The target is a DUF3168 domain-containing protein from Gammaproteobacteria.

Target sequence: MNLDLRLTAAAATITPAFYPFPAPKDRPPLYVTYQRAGGRRHATLNSGAGAERGTFQIDVWGAKKGAVRELAEKLKDGLPDLLRVGDLSDNPDDYEADTSLHRASFDVTIWG

Its site centres on the helical stretch from Leu5 to Ile14, together with Met1, the loop residues Thr15 and Pro16, the strand residues Phe18 and Tyr19, the loop from Asp26 to Pro29, and Leu82 on another helix. The binder is a 72-residue helical minibinder.

Starting sequence: QSTAEKMTETREDLQALQDMLALLEALLKALGASERKDRRVVKKAMKFQRKQIAESKKRLAKLKKQYGKENN

The two are predicted to dock like this:
Amino acid sequence: MNLDLRLTAAAATITPAFYPFPAPKDRPPLYVTYQRAGGRRHATLNSGAGAERGTFQIDVWGAKKGAVRELAEKLKDGLPDLLRVGDLSDNPDDYEADTSLHRASFDVTIWG
Amino acid sequence: QSTAEKMTETREDLQALQDMLALLEALLKALGASERKDRRVVKKAMKFQRKQIAESKKRLAKLKKQYGKENN
């Protein structure tokens, strides 16, 4: 199962609203996007995609900063129990003035 | 936001939830017996999504009643 699908299945245990970036137009008020920040097939493995490593940027969006932070923490706490996580690194919080949405962001590296 | 617009949004949310559930069902069928952890994660995700679908259906039913009152 590829890394995007593994990430999606794991996140779907935590949030009803997990989308590849950009989110659909009719996304809920509190939602999560993911996107590849980088990835590399590991050179010591010749057997295929099962040893793939991927780094994903996970962004939580919402109108209320507290709800955004809470969901981001739930994801950071829960994903390592469900995925083979290598690294987890916070990105700066942000506020998108055009949409009036707070953003909490982190990178997660997962292995296949 | 009008009741009709809320109903449209709720129907779209419900469709997205049902699409995710269908994806998870397909993933579960594709996983072999040796993939016990992945199967467990997918089953947990399916349970969560089914709960969200039920709650979305309840919200849609309430909005349909409200819409009927507003147009009678």

Every structure and every effect on binding described here is computed rather than measured. Each variant is compared with the current lead, initially the starting design, which cannot be placed reliably on the target.

The first variant carries Q49M in binder helix 2, where no contacts can be assigned to Gln49. The model suggests that Q49M leaves affinity lower than before. The variant has no reliable placement either, so contacts cannot explain the loss.

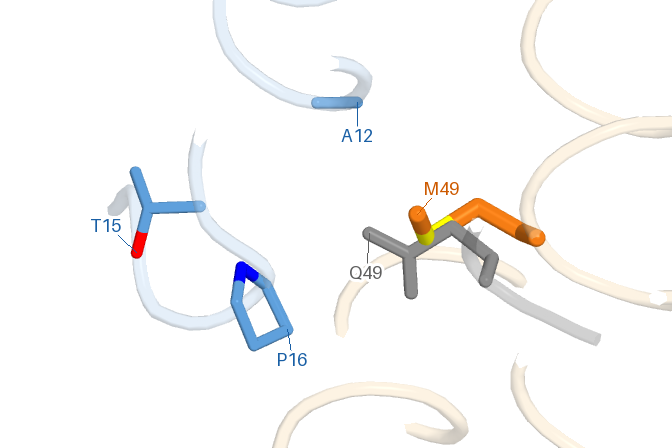
Q49M near target Ala12, Thr15 and Pro16, with the old side chain gray, the new one orange and target residues blue. Here and below, any dashes link polar atoms that lie close in one sampled model; the text goes by what most predictions agree on, which may be fewer bonds.

L24W in helix 1 and F48V in helix 2 together replace two hydrophobic binder residues whose partners are likewise undefined. This variant is predicted to be a weaker binder than the starting design. Its position remains uncertain, and the two effects cannot be separated.

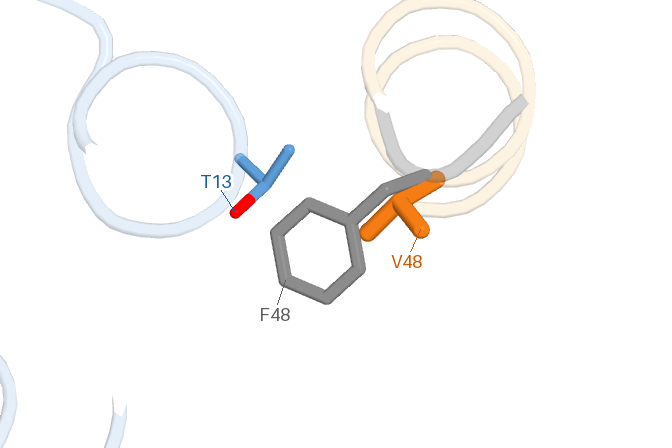
F48V near target Thr13, with the old binder laid onto the new pose.

A45E puts an acidic side chain in place of binder Ala45 in helix 2, also without assignable contacts. The binder bearing it is expected to stick worse than the starting design. No dependable complex emerges to show whether size or charge is responsible.

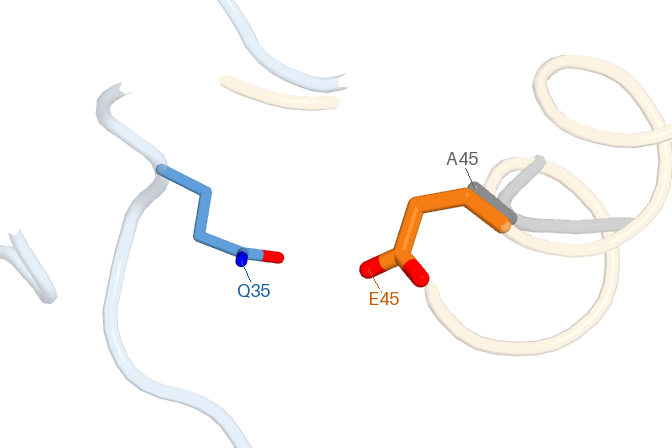
A45E near target Gln35, with the old binder laid onto the new pose.

L27M exchanges binder Leu27 in helix 1, whose contacts are undefined, for an unbranched hydrophobic residue. The model suggests that affinity is far higher than before, and this variant becomes the current lead. The complex is now well defined, with Met27 resting against target Met1, Leu5 and Thr8. Methionine's reach and flexibility probably let it fit this patch better than leucine.

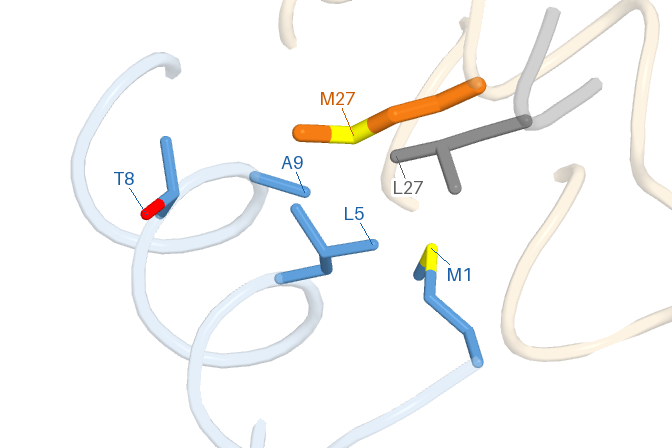
L27M beside target Met1, Leu5, Thr8 and Ala9.

D38E and A45L both alter helix 2. In the current lead, Asp38 touches target Met1 and forms a salt bridge with target Arg6, while Ala45 lies against target Ala12 and Thr13. The variant is predicted to be much the weaker binder. It loses its defined placement, perhaps because leucine crowds the target helix, although the longer acid could also disturb the salt bridge.

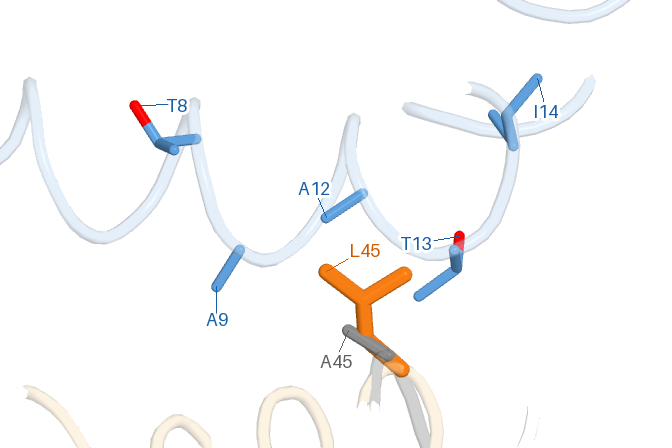
A45L laid onto the earlier pose, with target Thr8, Ala9, Ala12, Thr13 and Ile14.

F48Y adds a hydroxyl to binder Phe48, whose ring covers target Thr13, Ile14 and Thr15. The binder bearing it is expected to stick far worse than the current lead. No reliable contacts remain to inspect, but the end of the target helix may need a nonpolar ring and offer a buried hydroxyl no partner.

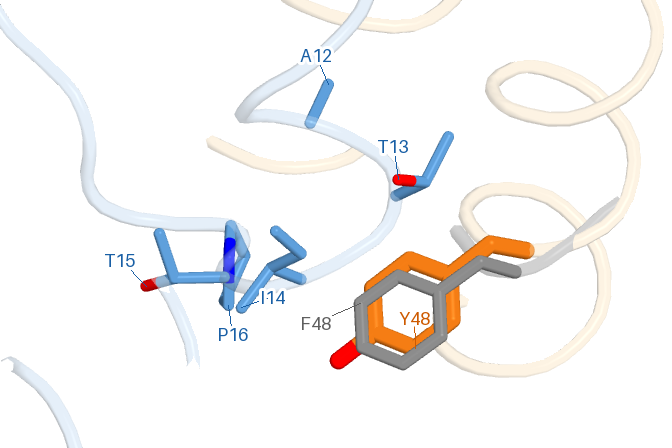
F48Y beside target residues Ala12 through Pro16.

A45V adds two methyl groups where binder Ala45 meets target Ala12 and Thr13. The model suggests that this leaves affinity far lower than before. The binder no longer docks convincingly, which may mean that the helices approach too closely even for valine, a residue also less suited to helices than alanine.

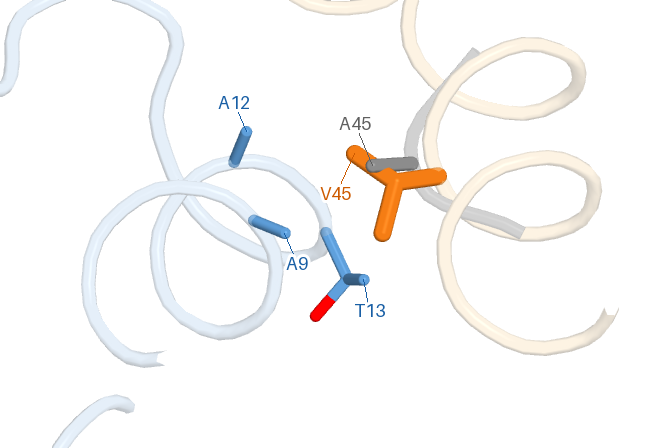
A45V laid onto the earlier pose, with target Ala9, Ala12 and Thr13.

Q49M is now made alongside Met27. Here binder Gln49 forms a hydrogen bond to the backbone of target Ala12 and leans on target Pro16. The variant is predicted to be the weaker binder by a wide margin. Its placement is unresolved; methionine is similar in length to glutamine but lacks the amide, so loss of the hydrogen bond is a likely cause.

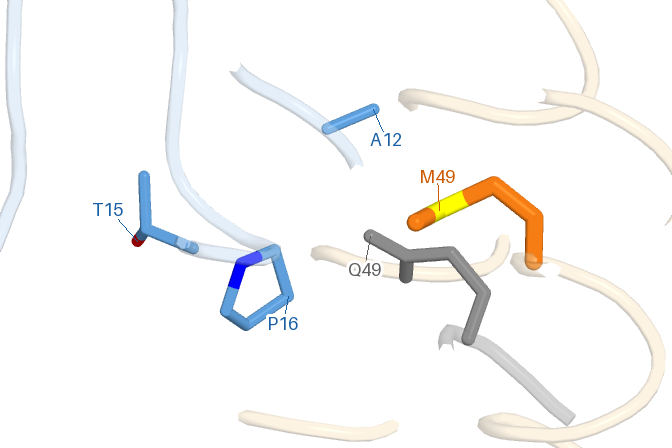
Q49M beside target Ala12, Thr15 and Pro16.

A45H introduces an imidazole ring where the binder's alanine methyl touches target Ala12 and Thr13. This binder is expected to stick far worse than the current lead. It has no settled position on the target. Since chemically different replacements all fare poorly here, limited room is the simplest interpretation.

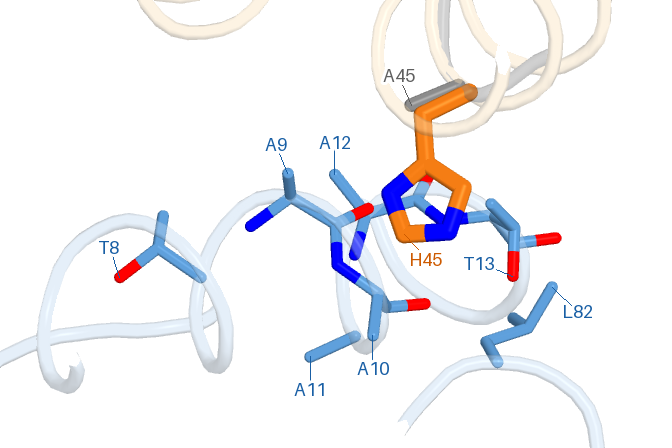
A45H laid onto the earlier pose, with target Thr8 through Thr13 and Leu82.

E12N in helix 1 and K37H in helix 2 replace two charged binder residues, neither in sustained contact with the target. The model suggests that the pair raises affinity, and both mutations join L27M in the current lead. Asn12 grazes target Asp26, and His37 forms a hydrogen bond to the backbone of target Leu82. The new bond may help, as may removing a negative charge near Asp26, but neither mutation is tested alone.

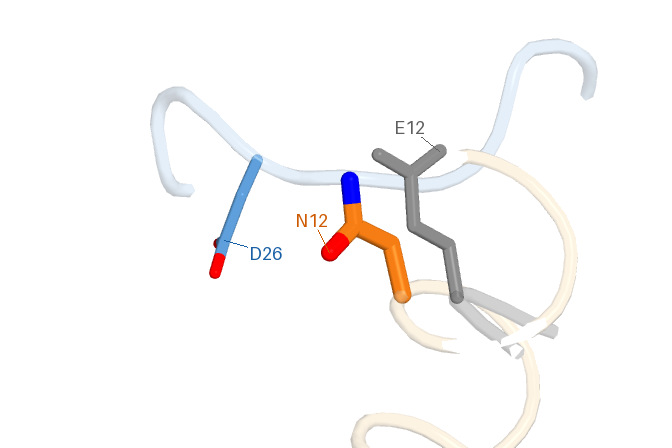
E12N beside target Asp26.

D13V and L24Q change helix 1, where Asp13 contacts target Pro28 and Leu24 covers target Ala9 and Ala12. Against the current lead, the variant is predicted to be the far weaker binder. It cannot be positioned with confidence. A polar amide plausibly suits the two alanine methyls poorly, although valine at position 13 may share the responsibility.

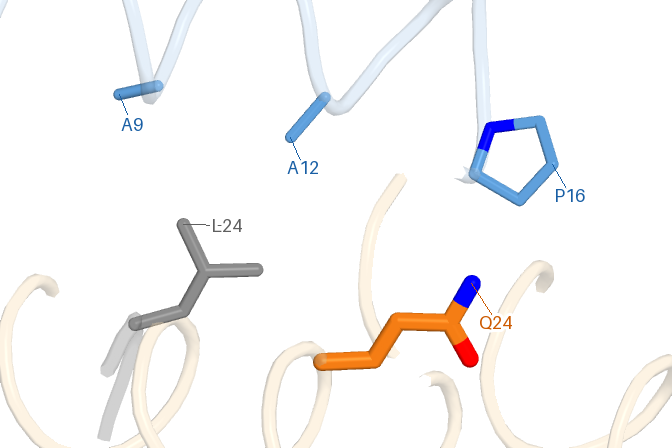
L24Q laid onto the earlier pose, with target Ala9, Ala12 and Pro16.

L23V and M27I place two beta-branched residues in helix 1. Binder Leu23 only brushes target Thr8, whereas Met27 spans target Met1, Leu5 and Thr8. The binder bearing both is expected to stick worse than the current lead. Val23 makes no lasting contact, and Ile27 retains only Leu5. This fits a need for methionine's reach, though the pairing leaves each mutation's share unknown.

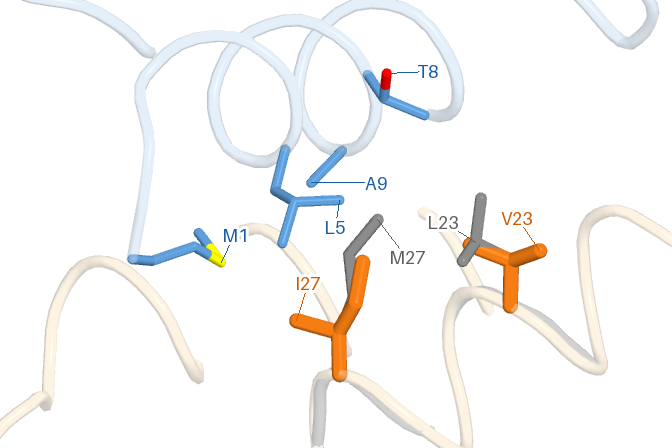
M27I and L23V with target Met1, Leu5, Thr8 and Ala9.

A45L is next made on its own, replacing the binder alanine that faces target Ala12 and Thr13. The model suggests that affinity ends up far lower than before. The defined complex is lost, so leucine is enough to cause the predicted loss in this lead without D38E, probably by holding the helices apart.

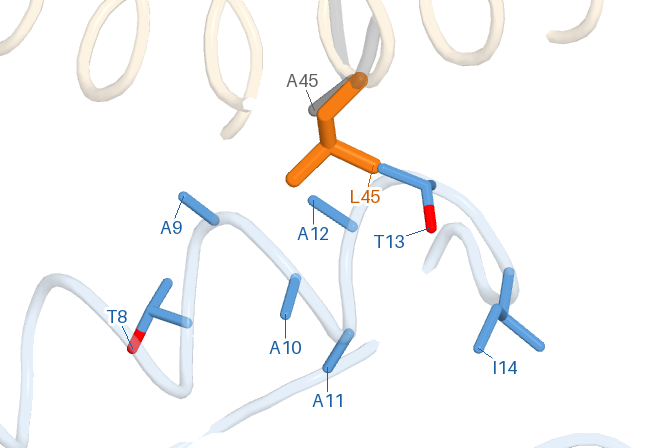
A45L laid onto the earlier pose, with target Thr8 through Ile14.

V41F enlarges binder Val41, which sits one turn from Ala45 and against target Ala9 and Ala10. The variant is predicted to bind much more weakly than the current lead. No trustworthy arrangement is obtained. Small target side chains probably bring the backbones close here too, leaving insufficient space for a phenyl ring.

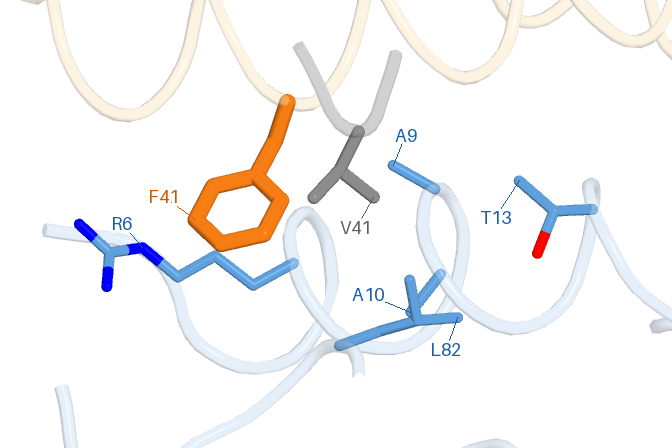
V41F with target Arg6, Ala9, Ala10, Thr13 and Leu82.

L17I shifts the branch point of binder Leu17, a helix 1 residue touching target Pro16. The binder bearing it is expected to stick better than the current lead, and takes its place. Ile17 still meets Pro16, and binder Gln49 regains the Pro16 contact seen in an earlier lead. The altered shape may let both helices settle more closely around the proline.

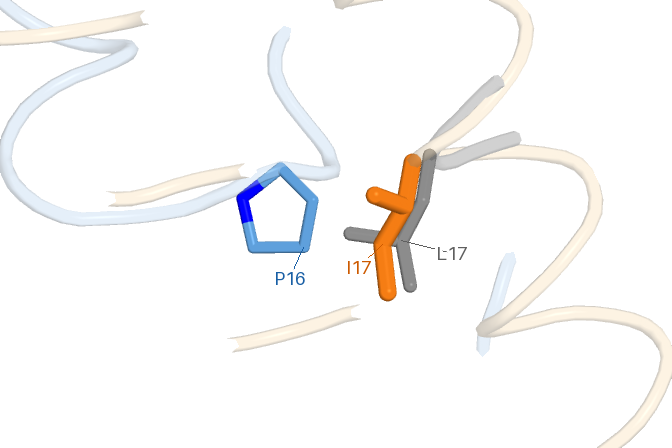
L17I beside target Pro16.

M20R and F48E put a charge on each binder helix. Met20 lies on target Thr8 and Ala12, and Phe48 on target Thr13, Ile14 and Thr15. The model suggests that the pair leaves affinity far lower than before. The binding position becomes uncertain. Either mutation could trade nonpolar packing for the cost of burying a charge, and their effects are not separated.

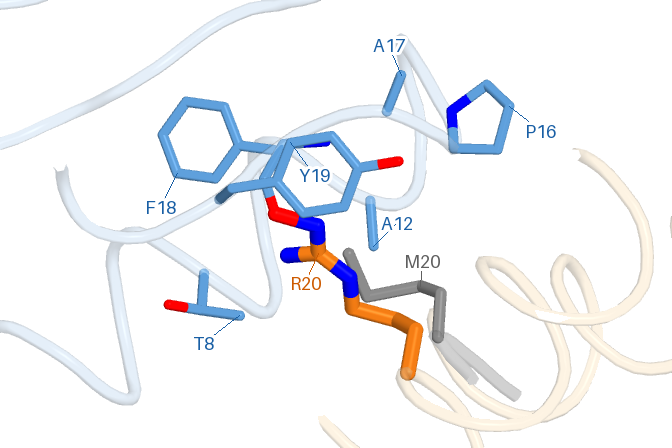
M20R with target Thr8, Ala12 and Pro16 through Tyr19.

E25Q neutralizes binder Glu25, a helix 1 residue with no persistent target partner. The variant is predicted to be neither appreciably stronger nor weaker, and the current lead is retained. Gln25 also stays clear of the target, which probably explains the indifference.

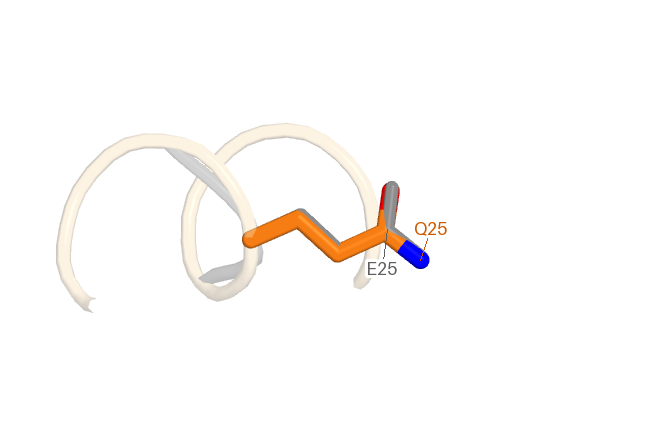
E25Q, with no target residue close enough to be drawn.

The best design overall carries E12N, L17I, L27M and K37H. It is predicted to bind far better than the starting design, and its interface is modelled with confidence.

Final sequence: QSTAEKMTETRNDLQAIQDMLALLEAMLKALGASERHDRRVVKKAMKFQRKQIAESKKRLAKLKKQYGKENN

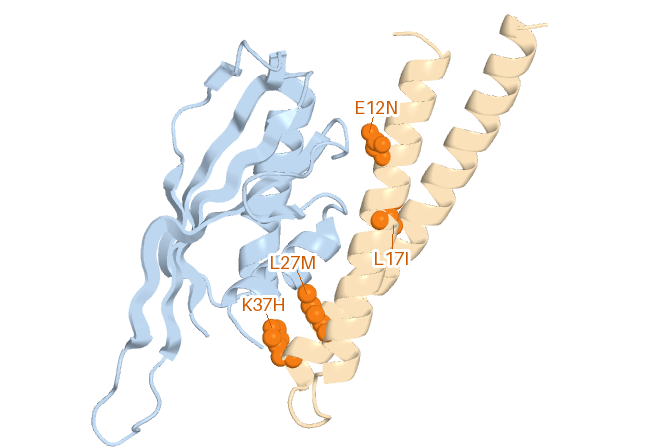
The whole final complex, with the target pale blue, the binder pale orange and side chains that differ from the start as orange spheres.

The predictions favor a binder that lays two helices closely against the target's alanine- and threonine-rich helix. On binder helix 1, they favor flexible Met27 against target Met1, Leu5 and Thr8, nonpolar Met20 and Leu24 around target Ala12, and Ile17 on target Pro16. On helix 2, they favor compact Val41 over target Ala9 and Ala10, very small Ala45 against target Ala12 and Thr13, and the plain aromatic ring of Phe48 across target Thr13 to Thr15.

Polar contacts border this core in the final model. The amide of binder Gln49 bonds to the target backbone at Ala12 and Thr15, binder Asp38 pairs with target Arg6, and binder His37 reaches the backbone of target Leu82, while neutral binder Asn12 lies beside target Asp26. Single mutations support the preferences at binder positions 17, 27, 41, 45, 48 and 49; the others rest on paired mutations and modelled contacts. The predictions argue against added bulk at positions 41 and 45, branched side chains at 27, a hydroxyl at 48, loss of the amide at 49, and polar or charged replacements within the nonpolar core.